Redesigning an antibody Fv against a bacterial HTH hxlR-type domain-containing protein

The target, an HTH hxlR-type domain-containing protein: MLNANCPSREILKRITSRWGVLVLIALSNETLRFSALRRKIGGVSEKMLAQTLQNLEEDGFIERIAYPVVPPHVEYKLTPLGKEAQEQVEGLALWLEENLHRIMEKRQQRAAS

The starting Fv, numbered sequentially along each chain: VH: QVQLQESGPGLVKPSETLSLTCTVSGFFFFLVDYHWVRQAPGKGLEWLGVIYSGGGTDYNTPFTSRLTISVDTSKNQFSLKLSSVTAADTAVYYCAREFLGIIDHWGQGTLVTVSS VL: EIVLTQSPDFQSVTPKEKVTITCRASQSLDDGLHWYQQKPDQSPKLLIKHVSKLLSGIPSRFSGSGSGTDFTLTINSLEAEDAATYYCQQSLRLLRTFGQGTKLEIK

Computed backbone of the complex, before any changes:
Amino acid sequence: MLNANCPSREILKRITSRWGVLVLIALSNETLRFSALRRKIGGVSEKMLAQTLQNLEEDGFIERIAYPVVPPHVEYKLTPLGKEAQEQVEGLALWLEENLHRIMEKRQQRAAS
Amino acid sequence: QVQLQESGPGLVKPSETLSLTCTVSGFFFFLVDYHWVRQAPGKGLEWLGVIYSGGGTDYNTPFTSRLTISVDTSKNQFSLKLSSVTAADTAVYYCAREFLGIIDHWGQGTLVTVSS
Amino acid sequence: EIVLTQSPDFQSVTPKEKVTITCRASQSLDDGLHWYQQKPDQSPKLLIKHVSKLLSGIPSRFSGSGSGTDFTLTINSLEAEDAATYYCQQSLRLLRTFGQGTKLEIK
């Protein structure tokens, strides 16, 4: 059922977005605060990362952890559901890494013609 | 098949800057992070720092004032500069690749000797 | 900083023996503990990722186990080619750290 306004289409867009994919991968083995996550991903504005984290949290893929320490700080980690989604994204990343040379050969052939 | 190869001068004078380059063949900075690790003669591995695929860096605490890691994407290279070197910086320097949180490929290493 | 302490620092071993190397972490690690082999005059080589997952092409005589702060690398029937230094490494924190190494020599 593919409706332009259905929730599943919006969730798919968030999971498969460049920044959504990169956040899920970055959190696969780690709990990170905002600044560390932004540094690890790179090339993302503060506003765009905040929006991406908000969307993934809203969809239940990550959780925001406020530590009861002084000074207080906040970190992000995958939920169990987020880990399941990350595993699908990891599969795509693994396939791409294994086949990047094939893709780059095609791109080089096209650029030369 | 990812390959990494360190290059640079094997001898550096005290107080000068140690400068090394790692050339990455067959696979460029997509979804990967790159590390520098060193090993003093007869000693263990010491992690120096990382440059992330997006250009950010993190450095091991003792090196934050002396170490710079940078990338030249047009040449498939990333570099290490360690300023104000002493004999304690004599080591084999390795570049390494991290994919999905795992350092899975290492260069062959290059010995840098700090001596006058 | 997460400190990794290996035991033993050095062990002289006979071929076909079972060898156990331990790695103790200063704080609990999830599955972020990995093992490397470094043969003389060579760069390190990844053997085991995420505590127990053997890399493709690594002989099945190698295995890893453990949880929390205590981890073990086992070589079930040592071959002469296994003479090397072994390192554990953690990836739970951005500042990566290595154990001090365990050197295995053949008698």
């Amino acid at each position: 059922m593919l409706n332009a306004n259905c929730p599943s289409r919006e969730i798919l867009k968030r999971i498969t977005s460049r920044w959504g994919v990169l956040v899920l991968i970055a959190l696969s083995n780690e709990t990170l605060r905002f600044s560390a996550l932004r540094r690890k991903i790179g090339g993302v504005s503060e506003k765009m990362l905040a929006q991406t984290l908000q969307n993934l949290e809203e969809d239940g893929f990550i959780e925001r952890i406020a530590y009861p320490v002084v000074p207080p700080h906040v970190e992000y980690k995958l939920t169990p559901l987020g880990k399941e989604a990350q595993e699908q994204v990891e599969g795509l990343a693994l396939w791409l890494e294994e086949n990047l040379h094939r893709i780059m050969e095609k791109r080089q052939q096209r650029a030369a013609s | 098949q990812v390959q990494l190869q360190e290059s640079g001068p094997g001898l550096v004078k005290p107080s000068e800057t140690l400068s090394l380059t790692c050339t990455v063949s067959g696979f460029f900075f997509f979804l990967v992070d790159y590390h520098w690790v060193r090993q003093a003669p007869g000693k263990g591995l010491e992690w120096l720092g990382v440059i992330y695929s997006g250009g950010g860096t993190d450095y091991n605490t003792p090196f934050t004032s002396r170490l710079t890691i940078s990338v030249d994407t047009s040449k498939n290279q990333f570099s290490l500069k360690l300023s104000s070197v002493t004999a304690a910086d004599t080591a084999v320097y390795y570049c390494a690749r991290e994919f999905l949180g795992i350092i899975d490929h290492w260069g062959q290493g290059t010995l840098v000797t700090v001596s006058s | 900083e997460i400190v990794l302490t290996q035991s033993p620092d050095f062990q002289s071993v006979t071929p076909k023996e079972k060898v156990t190397i331990t790695c103790r972490a200063s704080q609990s690690l999830d599955d972020g503990l990995h093992w490397y082999q470094q043969k003389p005059d060579q760069s390190p080589k990844l053997l085991i990722k995420h505590v127990s997952k053997l890399l493709s092409g690594i002989p099945s005589r190698f295995s890893g186990s453990g949880s929390g702060t205590d981890f073990t690398l086992t070589i079930n029937s040592l071959e002469a080619e296994d003479a090397a230094t072994y390192y554990c490494q953690q990836s739970l924190r951005l500042l990566r750290t290595f154990g001090q190494g365990t050197k295995l020599e053949i008698k």

Every structure and outcome here is a computed view of the interface, and none is a laboratory measurement.

1. Q: Is VH S53→W + VH R97→Y predicted to improve or worsen binding? A: Neither; it looks neutral, so the starting design remains the reference. VH S53 only grazes target K40, whereas the large tryptophan lies against target L22, K40 and I41, and its loop, CDR-H2, gains backbone hydrogen bonds to target R39 and K40. In CDR-H3, the tyrosine trades a salt bridge with target E97 for a hydrogen bond. Gains and losses may cancel.

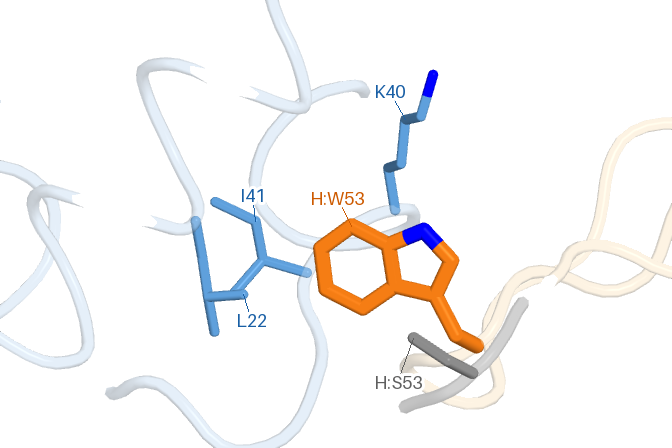
VH S53→W, with the old side chain gray, the new one orange, and target L22, K40 and I41 blue. Throughout, dashed lines are the polar contacts of just the one model drawn; the text goes by what most predictions agree on, which may be fewer bonds.

2. Q: Does VH L31→M + VH S53→N leave predicted affinity intact? A: Yes, it is about the same, and the reference stays. In CDR-H1, methionine rests on target I25 and A93 as leucine does, consistent with their similar size and hydrophobicity. The asparagine gives up only a faint touch on target K40.

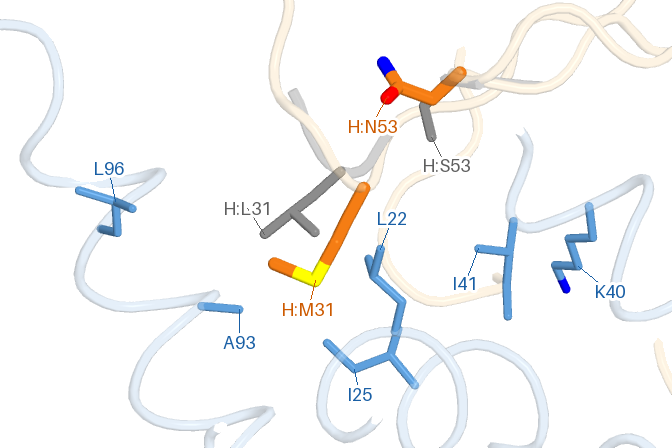
VH L31→M + VH S53→N beside target L22, I25, K40, I41, A93 and L96.

3. Q: Would VH D58→E + VH R97→H disrupt modelled binding? A: Yes, severely, and the mutant is dropped. In the reference, VH D58 forms a salt bridge with target R39, and VH R97 forms one with target E97. The mutant cannot be placed reliably, so its contacts are unknown. A short, mostly uncharged histidine may substitute poorly for arginine, but either swap could contribute.

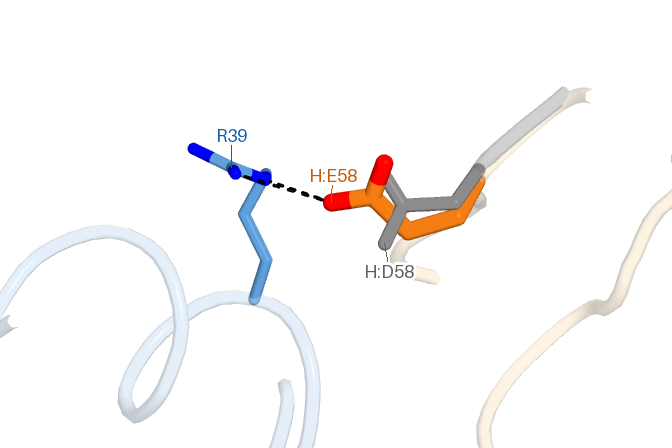
VH D58→E beside target R39.

4. Q: Before I order VH L31→F + VH L100→N, is it expected to hurt binding? A: Yes, predicted binding suffers, and neither swap is kept. VH F31 preserves leucine's contacts with target I25 and A93. In CDR-H3, the asparagine hydrogen-bonds to target S28, N29, Q86 and E90 but loses leucine's contact with target L94, while VH F99 comes off target E97. Polar groups must shed water to bind, so the new bonds may not repay the lost packing.

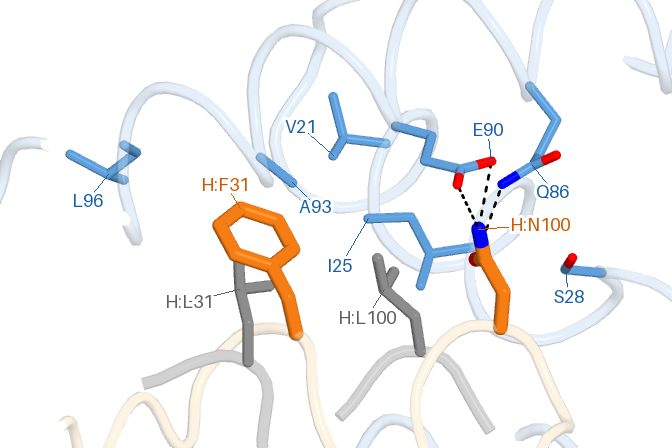
VH L100→N + VH L31→F among target V21, I25, S28, Q86, E90, A93 and L96.

5. Q: Would VH F30→P + VH G56→A + VH F99→L be worth keeping for binding purposes? A: No, predicted binding declines. In the reference, VH F99 leans on target L94 and E97, while VH F30 and G56 just brush target L96 and R39, respectively. Adding proline or removing glycine can restrict a loop's shape, but the mutant's placement is too uncertain to reveal a cause.

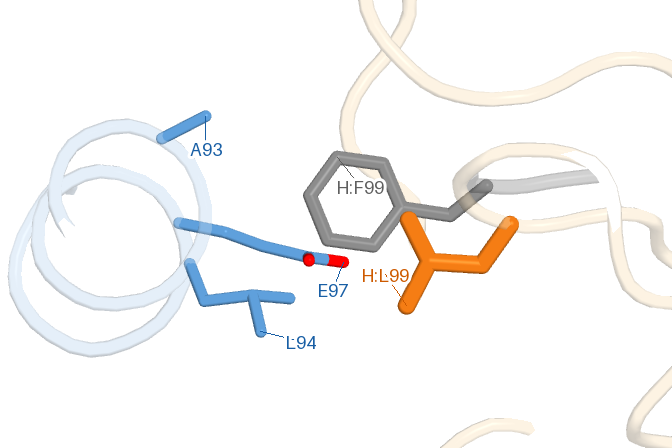
VH F99→L near target A93, L94 and E97.

6. Q: Does VH F99→R + VH L100→F improve or worsen computed binding? A: It improves it, and this mutant becomes the reference. VH R99 gives up contact with target L94 but forms a salt bridge with target E97. VH F100 retains leucine's contacts with target E90 and L94 and also reaches target I25 and A93. A positive charge beside a broad ring plausibly suits this helical surface, which mixes acidic and hydrophobic residues.

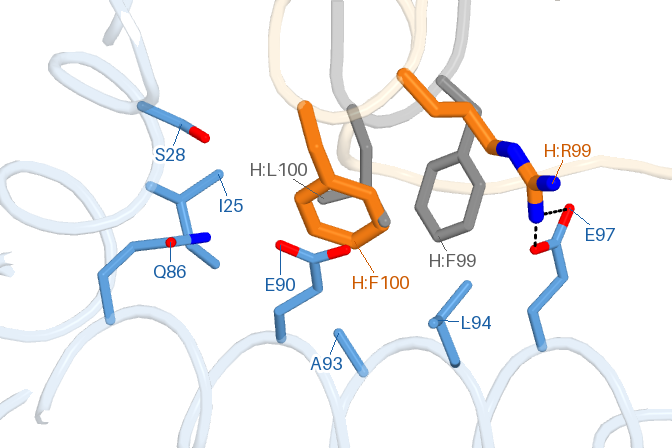
VH L100→F + VH F99→R facing target I25, E90, A93, L94, E97 and their neighbors.

7. Q: Does VH F29→S + VL V51→A leave predicted affinity unchanged? A: No, it increases, and both swaps enter the reference. VH F29 lies on target A93 and E97, whereas serine scarcely reaches that glutamate. Its CDR-H1 neighbors gain contacts, VH F30 with target L96 and VH L31 with target E97, although VH F100 leaves target A93. Removing the ring may let the loop settle differently. VL position 51, in CDR-L2, has no stable target contact before or after, but could act indirectly.

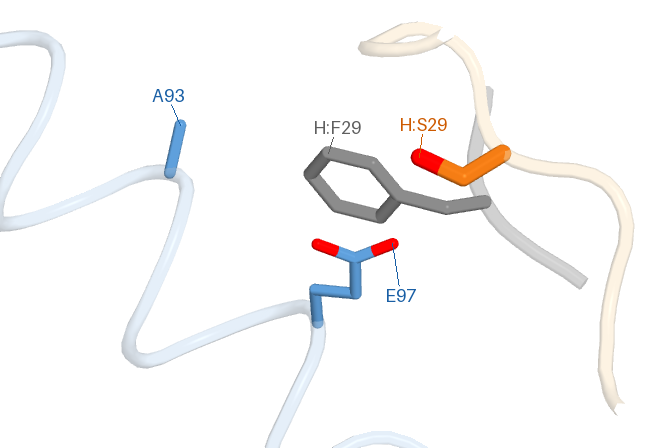
VH F29→S beside target A93 and E97.

8. Q: Would VH F30→Y + VH I102→L + VL L94→D disrupt binding in the prediction? A: Yes, modelled binding weakens, and the reference stands. VH F30 nestles against target L22, A93 and L96, and tyrosine loses all of these, perhaps because its hydroxyl suits that nonpolar patch poorly. In CDR-L3, aspartate replaces leucine's glancing contacts with a salt bridge to target R33 and packing against target A36, without rescuing the mutant. Neither residue at VH 102 engages the target.

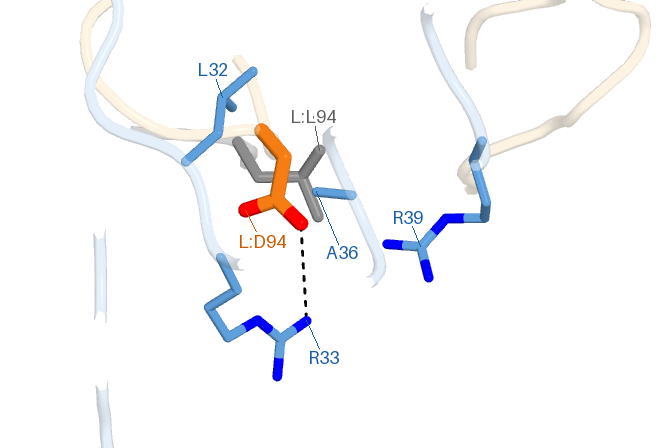
VL L94→D near target L32, R33, A36 and R39.

9. Q: Before VH F27→N + VH L31→F goes on the order sheet, does it hurt predicted binding? A: No, it helps, giving a new reference. VH position 27 has no lasting target contact in either design. VH F31 keeps target I25 and A93 and exchanges target E97 for L22, a more natural partner for a hydrophobic ring. VH F30 moves the opposite way, gaining packing and a backbone hydrogen bond with target E97. This suggests that VH L100→N was the liability in mutant 4, though the backgrounds differ.

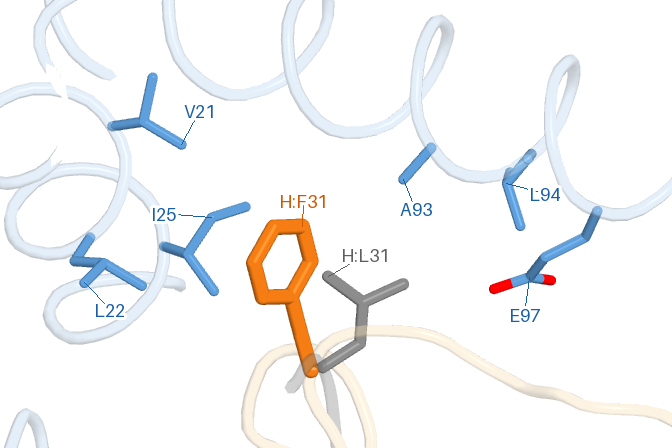
VH L31→F among target V21, L22, I25, A93, L94 and E97.

10. Q: If VH V32→A + VL G32→S were adopted, would it be worth keeping? A: Not especially; predicted binding barely changes, and the reference stays. The CDR-L1 serine adds a hydrogen bond to the backbone of target N29, and VL D31 gains a salt bridge with target K83. VH position 32 holds no target contact either way, but nearby VH F30 loses packing against target A93 and E97, possibly offsetting the gains.

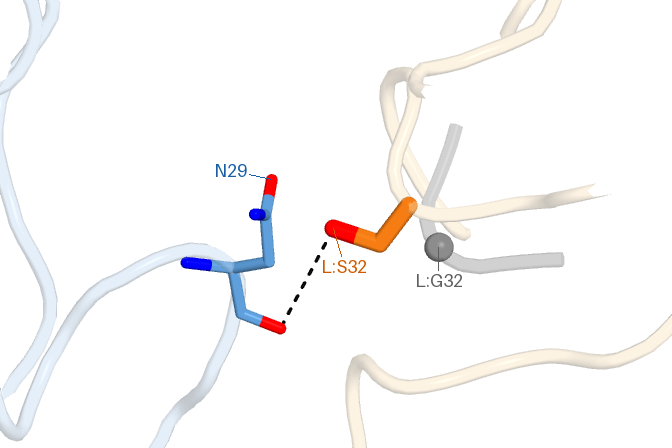
VL G32→S beside target N29.

11. Q: Is VH Y52→Q + VH F100→M expected to improve or worsen binding? A: It worsens predicted binding greatly and is set aside. In the reference, VH Y52 lies along target R39 and K40, and VH F100 against target I25 and E90. Replacing both rings with flexible chains may loosen both patches, but no dependable structure emerges to show this.

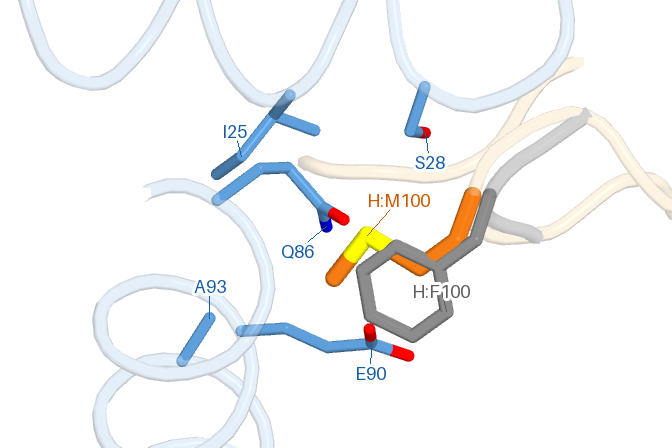
VH F100→M near target I25, S28, Q86, E90 and A93.

12. Q: Does VH F100→H + VL R96→H leave computed affinity intact? A: Yes, it is about level, so the reference is unchanged. VH H100 loses target I25 but stays against target E90 and hydrogen-bonds to it, suggesting that a polar ring can serve here. The CDR-L3 swap removes a salt bridge with target E30, but also a positive charge close to target K40, and these effects may balance.

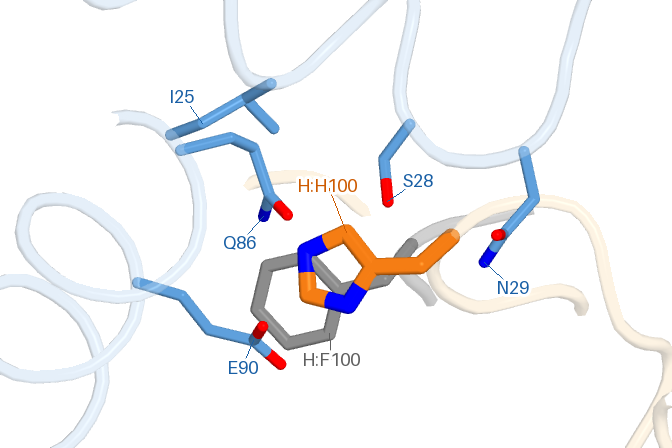
VH F100→H with target I25, S28, N29, Q86 and E90.

13. Q: Would VH N27→F + VH F28→M + VL G32→S disrupt modelled binding? A: No, it looks undisturbed, though nothing is carried forward. The restored VH F27 meets target E97 and L100, while methionine loses the contact VH F28 has with that same leucine, so one ring seems to stand in for another. VL S32 again bonds to the backbone of target N29, but VH F30 slips off target A93 and L96.

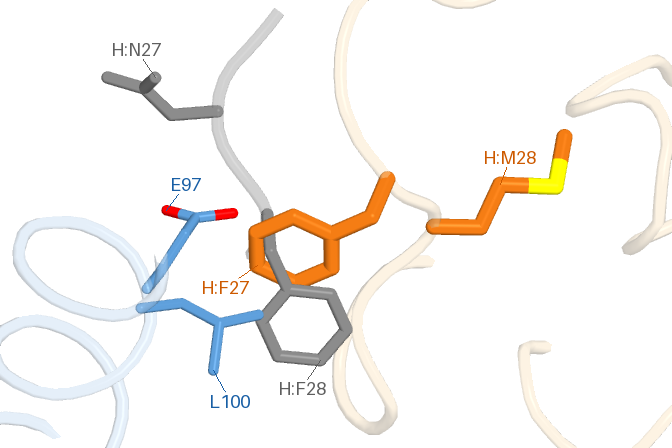
VH N27→F + VH F28→M by target E97 and L100, with the old binder overlaid on the new pose.

14. Q: Before I order VH G54→L + VH F100→K, should I expect it to hurt binding? A: Yes, predicted binding suffers, and the reference holds. Leucine rests on target I41, which glycine only skims. Lysine forms a salt bridge with target E90 but loses the ring's contact with target I25. CDR-H1 also rearranges, with VH F30 leaving target L96 and VH F31 leaving target L22. The new charge pair may not make up for this disturbed packing.

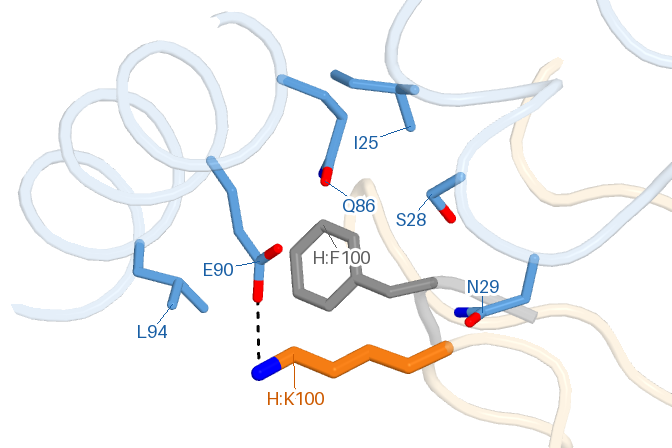
VH F100→K with target I25, S28, N29, Q86, E90 and L94.

15. Q: Would VH F30→Y + VH F31→L be worth adopting? A: No, predicted binding declines sharply. VH F30 covers target A93, L96 and E97, whereas tyrosine merely grazes the glutamate, echoing its retreat in mutant 8. Leucine keeps target A93 and picks up target E97, but loses the ring's contacts with target L22 and I25. Together the swaps appear to uncover much of the hydrophobic patch.

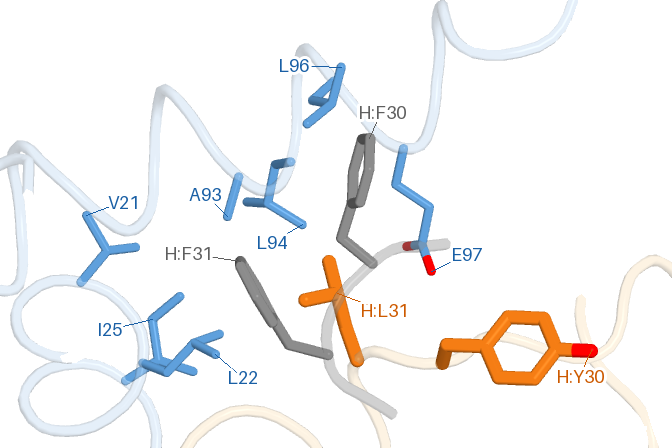
VH F31→L + VH F30→Y among target V21, L22, I25, A93, L94, L96 and E97.

16. Q: Does VH F30→I + VH R99→L improve or worsen predicted binding? A: It worsens it by a wide margin, and neither swap is kept. The branched isoleucine loses the ring's contacts with target A93, L96 and E97 and only brushes target L22. Leucine cannot reproduce arginine's salt bridge with target E97 and hardly reaches target L94. Hydrophobicity alone seems insufficient here, though the two effects cannot be separated.

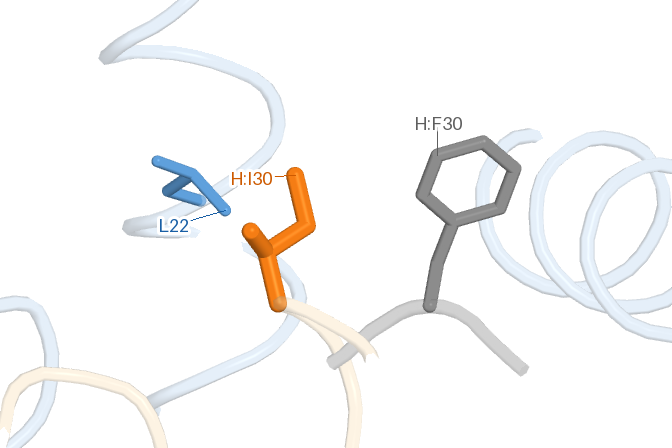
VH F30→I near target L22, with the old binder overlaid on the new pose.

17. Q: Does VH D58→E + VL L29→I + VL G32→S leave modelled affinity where it is? A: No, it rises, and this mutant becomes the reference. Glutamate keeps aspartate's salt bridge with target R39, though not its packing. VL S32 adds its hydrogen bond to the backbone of target N29, and VL position 29 has no stable target contact in either form. The contacts do not fully explain the gain, since the same serine bond appears in neutral mutants 10 and 13.

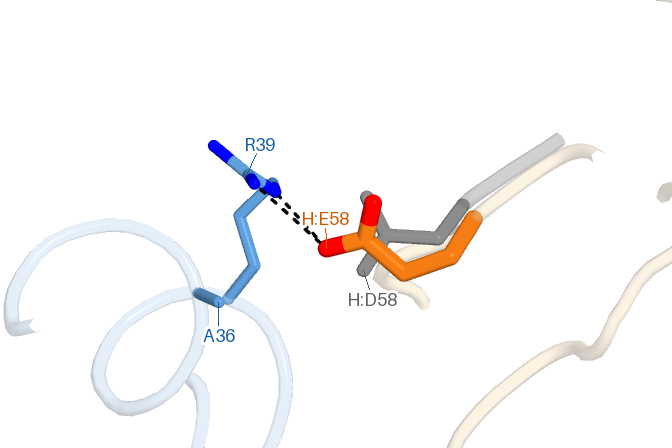
VH D58→E beside target A36 and R39.

18. Q: Would VH F100→N + VL S91→Y disrupt predicted binding? A: Yes, badly, so the reference is retained. Asparagine hydrogen-bonds to target S28 and E90 but loses the ring's packing against target I25 and E90. In CDR-L3, tyrosine presses on target N29 in place of serine's hydrogen bond to its backbone. VL S32 loses its bond there too, and VH E98 loses its salt bridge with target K40. The bulky tyrosine may crowd this target loop.

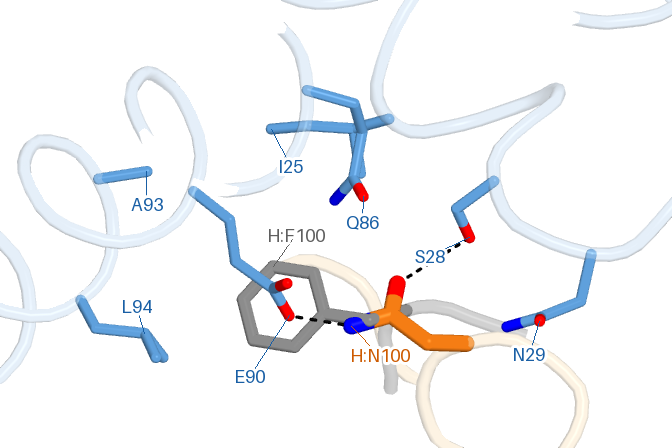
VH F100→N among target I25, S28, N29, Q86, E90, A93 and L94.

The best design overall is mutant 17, with a confidently modelled interface and far better predicted binding than the start. It carries VH F27→N + F29→S + L31→F + D58→E + F99→R + L100→F and VL L29→I + G32→S + V51→A.

Its sequence: VH: QVQLQESGPGLVKPSETLSLTCTVSGNFSFFVDYHWVRQAPGKGLEWLGVIYSGGGTEYNTPFTSRLTISVDTSKNQFSLKLSSVTAADTAVYYCARERFGIIDHWGQGTLVTVSS VL: EIVLTQSPDFQSVTPKEKVTITCRASQSIDDSLHWYQQKPDQSPKLLIKHASKLLSGIPSRFSGSGSGTDFTLTINSLEAEDAATYYCQQSLRLLRTFGQGTKLEIK

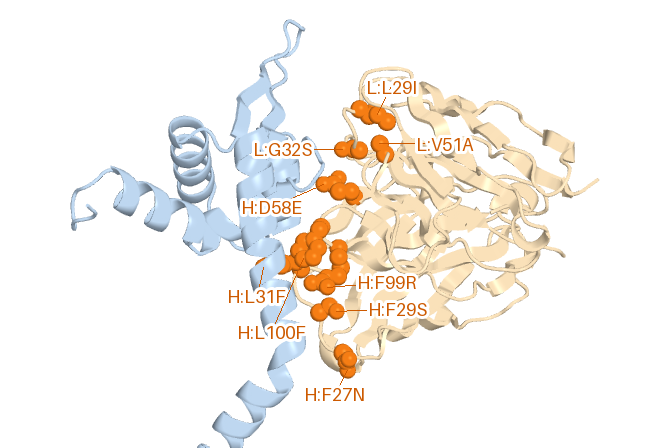
The whole final complex, with the target pale blue, the binder pale orange, and side chains that differ from the start as orange spheres.

What does this target want from a binder? The predictions favor aromatic rings against its helices: VH F30 on target A93, L96 and E97, VH F31 on target L22, I25 and A93, VH F100 on target I25 and E90, and VH Y52 along target R39 and K40. Histidine also appears tolerable at VH 100. Around these rings they favor complementary charges, with VH R99 facing target E97, an acid at VH 58 facing target R39, and VH E98 facing target K40. Small hydrogen-bonding side chains, VL S32 and S91, suit the loop backbone at target N29.

The predictions disfavor mutants with tyrosine, isoleucine or proline at VH 30, leucine at VH 99, asparagine, lysine or methionine at VH 100, glutamine at VH 52, or tyrosine at VL 91. Every mutant combines swaps, so these preferences for single positions are inferences. Broadly, the predictions favor adding polar contacts while keeping the central rings seated.